The binder covered a face of the Bacteroidales ribonuclease P protein component where helices and loops rich in arginine and lysine border a nonpolar patch, formed by one helix and the neighbouring strands. The binder was a helical miniprotein of 94 residues. All structures and effects described here came from a model that predicts complexes and rates their interfaces, and none was measured.

Target sequence: MADARPHSLPKSERLCSRKALQRLFTGSRRSVSVFPIRAVFAGSEKPGIRILVSVGKRHFKRAVRRNRVKRQLREAYRLNKQILRDWEGGLDIAFLWNTAEILPTRAVMLKMQHLLHRIHESASPAK

Starting binder: MSEKERKKQLKRIKKMMKSVVVQAKEAVAKLIELEEKGEPPIISIKELEEIFQVAYQILEKSYNALKKGEPVDMQQLEDLADIMDDEYEEIMEQ

Predicted structure:
Amino acid sequence: MADARPHSLPKSERLCSRKALQRLFTGSRRSVSVFPIRAVFAGSEKPGIRILVSVGKRHFKRAVRRNRVKRQLREAYRLNKQILRDWEGGLDIAFLWNTAEILPTRAVMLKMQHLLHRIHESASPAK
Amino acid sequence: MSEKERKKQLKRIKKMMKSVVVQAKEAVAKLIELEEKGEPPIISIKELEEIFQVAYQILEKSYNALKKGEPVDMQQLEDLADIMDDEYEEIMEQ
Repeated sequence: MADARPHSLPKSERLCSRKALQRLFTGSRRSVSVFPIRAVFAGSEKPGIRILVSVGKRHFKRAVRRNRVKRQLREAYRLNKQILRDWEGGLDIAFLWNTAEILPTRAVMLKMQHLLHRIHESASPAK
Repeated sequence: MSEKERKKQLKRIKKMMKSVVVQAKEAVAKLIELEEKGEPPIISIKELEEIFQVAYQILEKSYNALKKGEPVDMQQLEDLADIMDDEYEEIMEQ
């Protein structure tokens, strides 16, 4: 059955490329954590903010559980991304789930809000 | 860091490297299957190979550094492996 994702981000905000992996994993990257969410991020010359979310198999063996957490993360970001609206330049962010437990949606929302404020506080203009 | 811990980390990185190779082969086969059915894939074979090659190169560099006695950021590598697992799953679920 096709699964409609009502909380999907627009394509322009999705992070999925060779260059993004290089920036996040071979360049100067930054990270902040508000347990259980870890954000890894790096500036980009491409304007706008692109994200990905990831939930590792080491936390949940069942894909259904991983997909539920990914949906929670995407929705939490979508509803709070305005915290970053004044970021100058481009930004790539990977959000990574770091626990084997599923949290209530409200808890994920609050953790994401705090995390985005932490990212905002670390802001540097893109060159 | 103890020699026992270093060997454990080397084994873990090698497992990640093997996983990325298997994932790339399976994902290429899936994209070829979709193309033969006339279904447009969400990613081209060239783009898929580039993404998995970069992931492999990052893991290989870290493996070699650790073998030389240089420390590596294992959390960074686990983050990468999680992302590659997710990308692989998205392709295979098409």

The second and third helices of the binder made the initial contacts. Every substitution was in the binder, and each variant was built from and compared with the current lead, at first the starting design.

## Variant 1: positions 42 and 90

Ile42→Phe with Glu90→Asp left predicted affinity essentially unchanged. Neither original residue had a steady contact. Phe42, in a loop, now lay against target Arg14, and Asp90, in the third helix, formed a salt bridge with it. These contacts brought no net benefit, and the starting design remained the current lead.

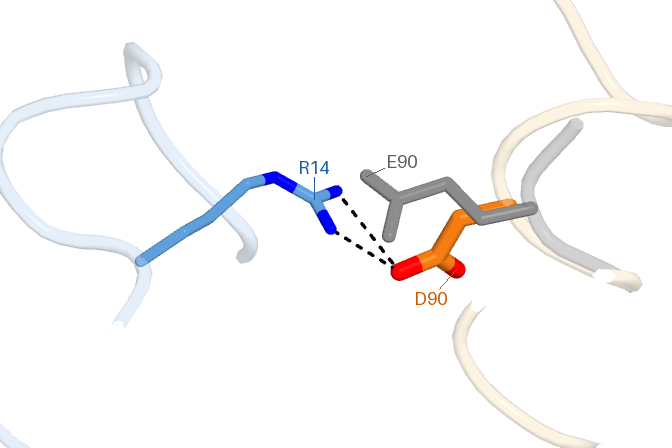
Glu90→Asp beside target Arg14, with the old side chain gray, the new one orange and target residues blue. Each close-up shows one of several predicted models, with close polar atoms joined by dashes; the text follows the consensus of the predictions, so the two can differ.

## Variant 2: positions 54, 57 and 86

With Val54→Phe, Gln57→Glu and Asp86→Ser, predicted affinity was higher. In the second helix, valine had reached target Arg18 and Gln22, whereas the larger ring also covered Leu21, Phe25 and Thr26, plausibly burying more nonpolar surface. Glu57 gained a salt bridge to target Arg18. Ser86 kept hydrogen bonds to target Ser54 and Val55 but gave up the bridge to Lys70, which binder Glu90 now engaged. All three substitutions were carried forward, their contributions unresolved.

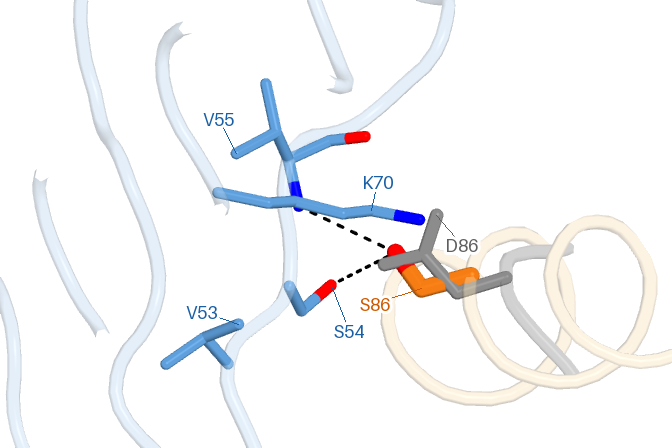
Asp86→Ser with target Val53, Ser54, Val55 and Lys70.

## Variant 3: positions 57 and 83

Glu57→Asp and Ile83→Thr ranked about level with the current lead and were not kept. The shorter Asp57 lost target Arg18. In the third helix, Thr83 still touched target Phe25 and Leu52 and exchanged the Leu96 contact for an extra hydrogen bond to Ser54, which may have offset the losses.

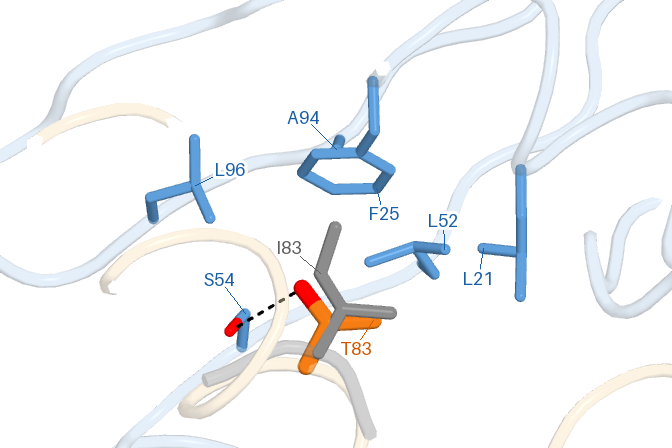
Ile83→Thr among target Leu21, Phe25, Leu52, Ser54, Ala94 and Leu96.

## Variant 4: positions 54, 75 and 85

Predicted affinity was lower after Phe54→Ser, Gln75→Lys and Asp85→Gly. The small serine hydrogen-bonded to target Gln22 but abandoned Leu21, Phe25 and Thr26. Lys75 placed a positive charge near target Arg38. Position 85 had no steady contact before or after, although glycine tends to destabilise helices. Any of these could have contributed.

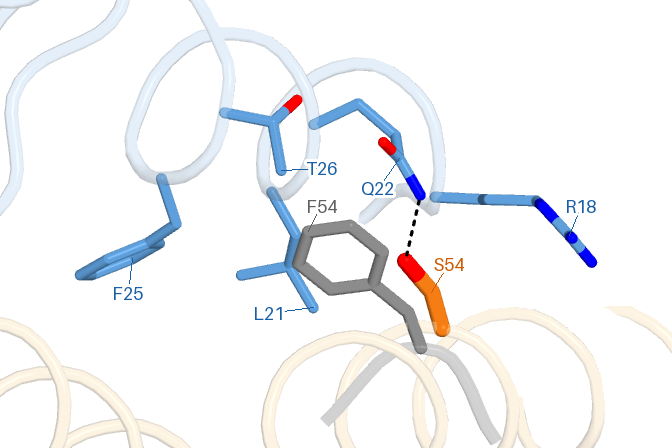
Phe54→Ser facing target Arg18, Leu21, Gln22, Phe25 and Thr26.

## Variant 5: positions 83, 85 and 89

The combination of Ile83→Phe, Asp85→Phe and Glu89→Asp ranked lower. Phe83 reached target Ala94 but lost the backbone hydrogen bond to Ser54, and binder residues 54 and 79 lost touch with target Phe25, suggesting crowding. Phe85 made new contacts with target Gly56, Lys57 and Arg66, while Asp89 preserved the bridges to Arg66 and Lys70.

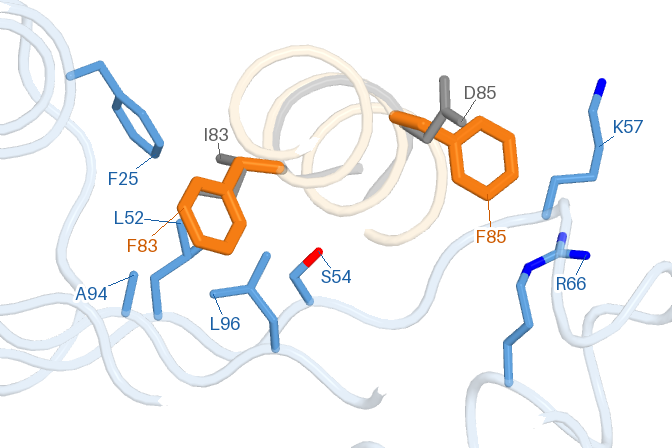
Ile83→Phe and Asp85→Phe with target Phe25, Leu52, Ser54, Lys57, Arg66, Ala94 and Leu96.

## Variant 6: positions 75 and 79

Gln75→Glu and Asp79→Trp gave higher predicted affinity, and the pair entered the current lead. Tryptophan sacrificed the salt bridge to target Arg38 but lay against that residue, retained Phe25 and Leu96, and added Val40. Glu75 only grazed target Arg38, where glutamine had rested. Wider nonpolar coverage or an acid near this basic surface could explain the gain.

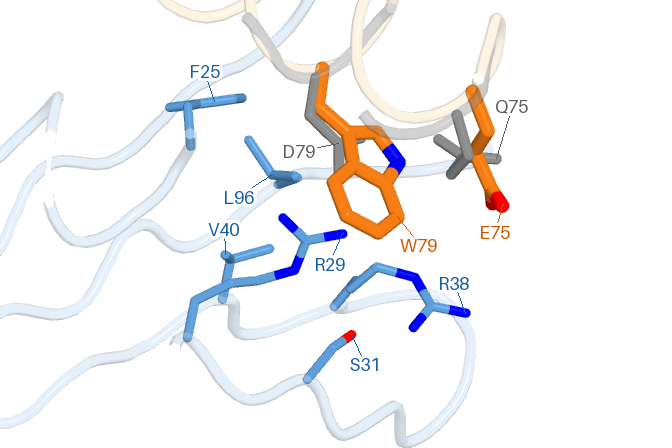
Asp79→Trp and Gln75→Glu near target Phe25, Arg29, Arg38, Val40 and Leu96.

## Variant 7: positions 54, 75 and 76

Phe54→Lys, Glu75→Gln and Gln76→His ranked far lower. Lys54 lost target Phe25 and Thr26 and brought a positive charge beside Arg18. His76 hydrogen-bonded to target Arg29 instead of the Phe25 backbone, and Gln75 made no steady contact. Withdrawal from target Phe25 on both helices was a plausible cause.

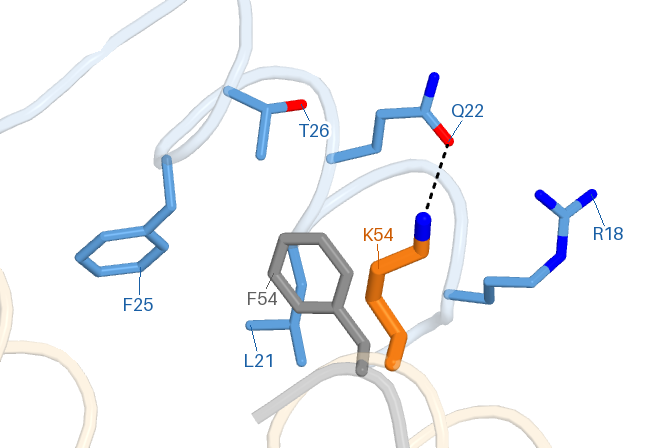
Phe54→Lys opposite target Arg18, Leu21, Gln22, Phe25 and Thr26.

## Variant 8: positions 54 and 58

Phe54→Glu together with Ile58→Leu lowered predicted affinity. Glutamate hydrogen-bonded to target Gln22 but no longer reached Phe25 or Thr26. Leu58 touched target Phe25, where isoleucine had only brushed Thr26, yet this apparently did not replace the ring. Even an acid seemed poorly suited to this partly nonpolar spot.

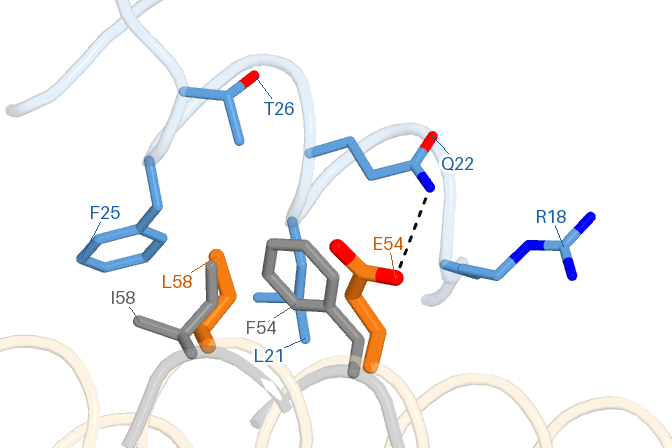
Phe54→Glu and Ile58→Leu with target Arg18, Leu21, Gln22, Phe25 and Thr26.

## Variant 9: positions 51 and 89

The variant carrying Ile51→Ala and Glu89→Leu ranked lower. In the second helix, Ile51 had rested against target Ser17 and Leu21, which alanine scarcely reached. Leu89 still touched target Arg66 but could not form salt bridges with it or Lys70. Lost packing and lost charge pairing could not be separated.

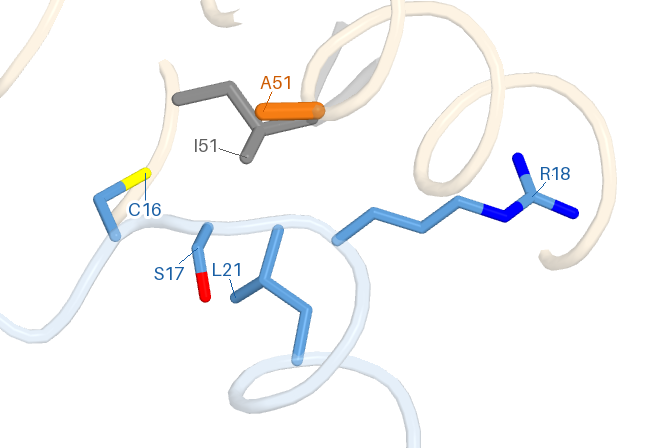
Ile51→Ala beside target Cys16, Ser17, Arg18 and Leu21.

## Variant 10: positions 79 and 90

Trp79→Glu and Glu90→Asp raised predicted affinity, and both were carried forward. Glu79 relinquished target Phe25 and Val40, kept Leu96, and bridged Arg29 and Arg38. Asp90 added target Arg14 to its existing partners, Lys70 and Arg74. Better charge pairing was the likely reason, although Glu90→Asp had brought no net gain in the different setting of variant 1.

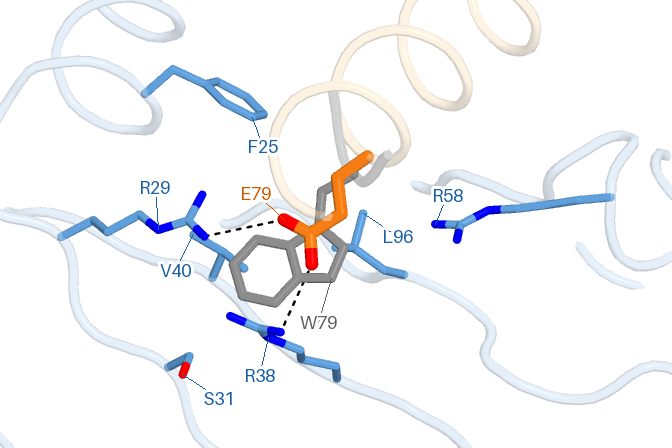
Trp79→Glu among target Phe25, Arg29, Arg38, Val40, Arg58 and Leu96.

## Variant 11: positions 54, 79 and 90

Predicted affinity was far lower with Phe54→Tyr, Glu79→Asp and Asp90→Phe. Despite differing only by a hydroxyl, Tyr54 lost target Phe25 and Thr26. Phe90 lay against target Arg14 but forfeited the bridges to Arg14, Lys70 and Arg74. Asp79 retained its arginine partners, so the other two substitutions were likelier causes.

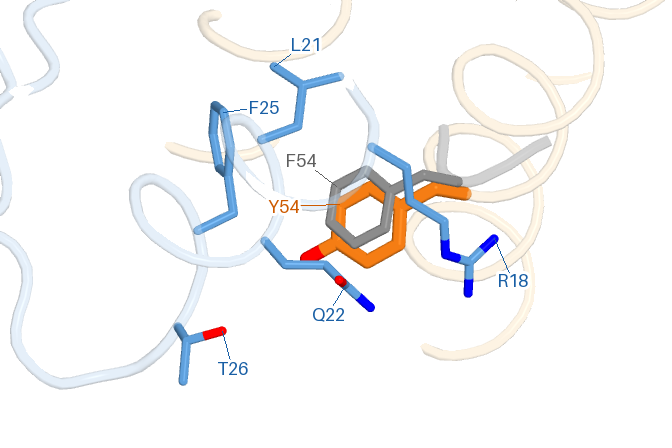
Phe54→Tyr with target Arg18, Leu21, Gln22, Phe25 and Thr26.

## Variant 12: positions 42, 51 and 89

Ile42→Phe, Ile51→Met and Glu89→Asp made no appreciable difference to the ranking and were not retained. Phe42 added target His7 to the Arg14 contact, and Met51 added Cys16 while keeping Ser17 and Leu21. Asp89 held target Arg66 but lost Lys70. These sites appeared to tolerate replacements of similar chemistry.

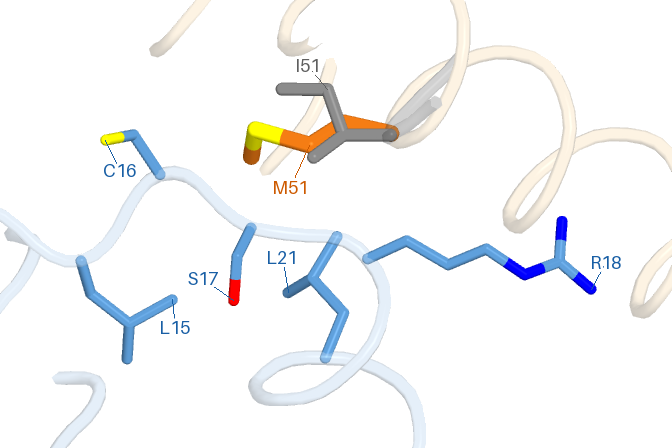
Ile51→Met near target Leu15, Cys16, Ser17, Arg18 and Leu21.

## Variant 13: positions 42, 50 and 51

Ile42→Phe, Glu50→Gly and Ile51→Met also ranked alongside the current lead, which stood. Phe42 and Met51 again extended to target His7 and Cys16, respectively. Glu50, in the second helix, had only skimmed target Arg18, as did glycine, so there was probably little to lose.

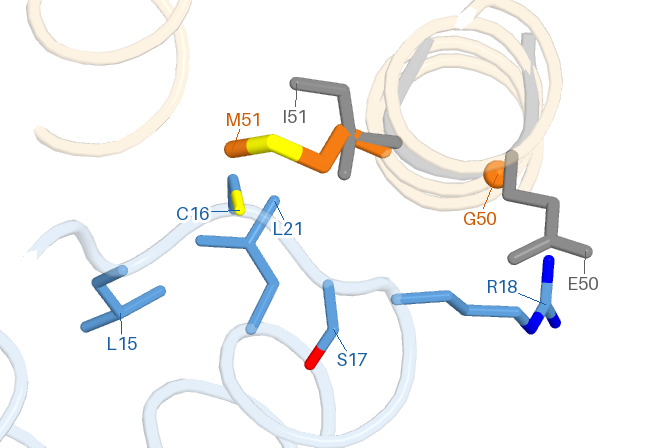
Ile51→Met and Glu50→Gly with target Leu15, Cys16, Ser17, Arg18 and Leu21.

## Variant 14: positions 50, 89 and 90

Glu50→Asn, Glu89→Ser and Asp90→Asn produced far lower predicted affinity. Asn50 came against target Arg18, but Ser89 hardly reached its former partners, Arg66 and Lys70. Asn90 kept only a hydrogen bond to target Lys70 in place of its salt bridges. Since asparagine resembles aspartate in size, and position 50 had tolerated glycine, lost charge at 89 and 90 was the likeliest explanation.

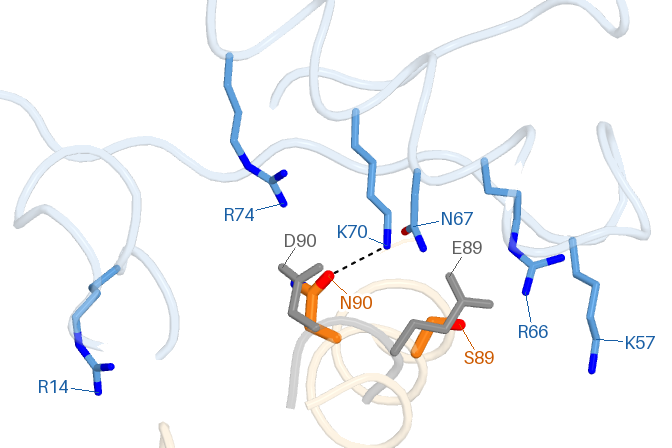
Asp90→Asn and Glu89→Ser facing target Arg14, Lys57, Arg66, Asn67, Lys70 and Arg74.

## Variant 15: positions 50 and 85

After Glu50→Gly and Asp85→Thr, predicted affinity was about the same, and neither was kept. Position 50 remained marginal to target Arg18, and Thr85 leaned on target Lys57 as aspartate had. Neither acid had formed a salt bridge, which may explain why both were dispensable.

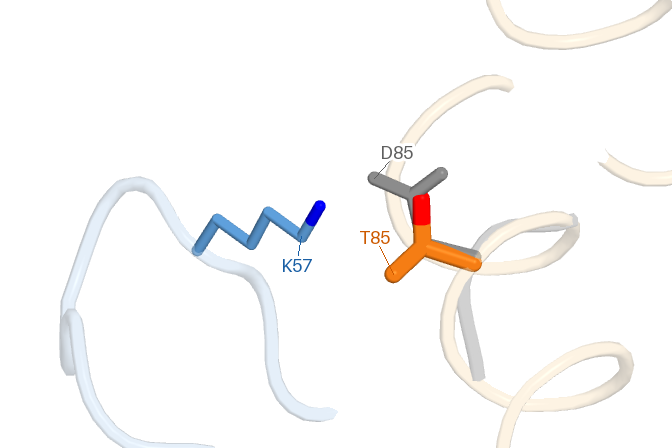
Asp85→Thr beside target Lys57.

## Variant 16: positions 47, 76 and 82

Glu47→Ala, Gln76→Arg and Asp82→Ile ranked lower. Ala47 lost the bridge to target Lys11. Arg76 preserved the hydrogen bond to the target Phe25 backbone but set its charge near Arg29. Ile82 touched target Leu96, surrendering the Arg58 bridge and the backbone hydrogen bond to Ser54. Each change plausibly worsened the fit to this positive surface.

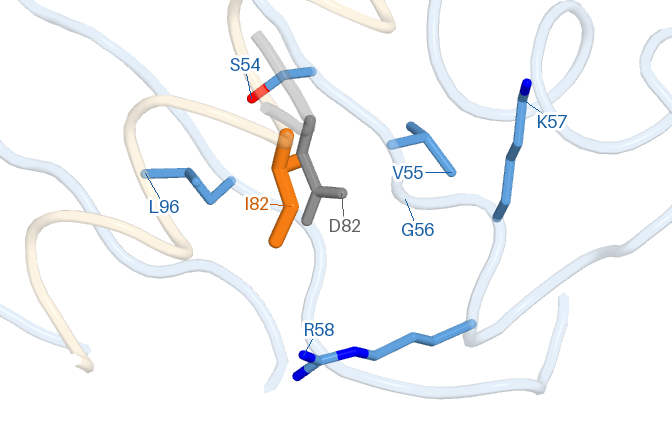
Asp82→Ile with target Ser54, Val55, Gly56, Lys57, Arg58 and Leu96.

## What the predictions favored

Variant 10 was the best design overall, ranking far higher than the start with a confidently predicted interface. Its net substitutions were Val54→Phe, Gln57→Glu, Gln75→Glu, Asp79→Glu, Asp86→Ser and Glu90→Asp.

Final binder: MSEKERKKQLKRIKKMMKSVVVQAKEAVAKLIELEEKGEPPIISIKELEEIFQFAYEILEKSYNALKKGEPVDMEQLEELADIMDSEYEDIMEQ

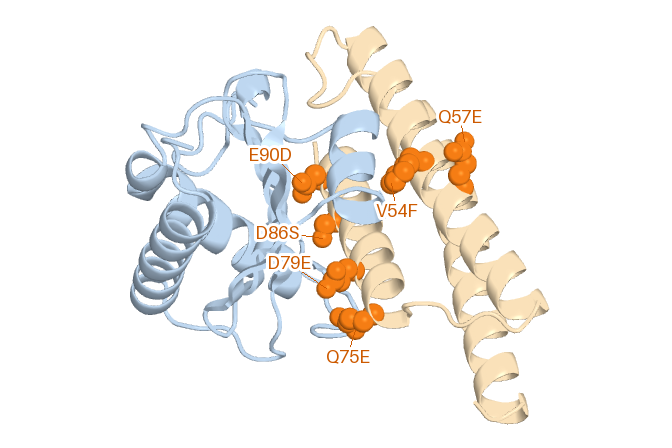
The final complex, with the target pale blue, the binder pale orange and side chains that differ from the start as orange spheres.

The predictions favored a nonpolar centre surrounded by acids, although no substitution was tested alone. At the centre, binder Phe54 covered target Leu21, Phe25 and Thr26, with Leu80 and Ile83 also against Phe25. Position 51 suited isoleucine or methionine, and position 83 accepted isoleucine or threonine. Gln76 and Ser86 supplied hydrogen bonds to the target backbone.

Around this centre, the favored acids were binder Glu79 against target Arg29 and Arg38, binder Glu75 and Asp82 against target Arg58, and binder residues 89 and 90 against the target cluster of Arg14, Arg66, Lys70 and Arg74. Binder positions 42, 50 and 85 were more permissive. The predictions argued against serine, charged residues or even tyrosine at 54, alanine at 51, phenylalanine at 83, positive charge at 75 or 76, and removal of the acids at 47, 82, 89 or 90.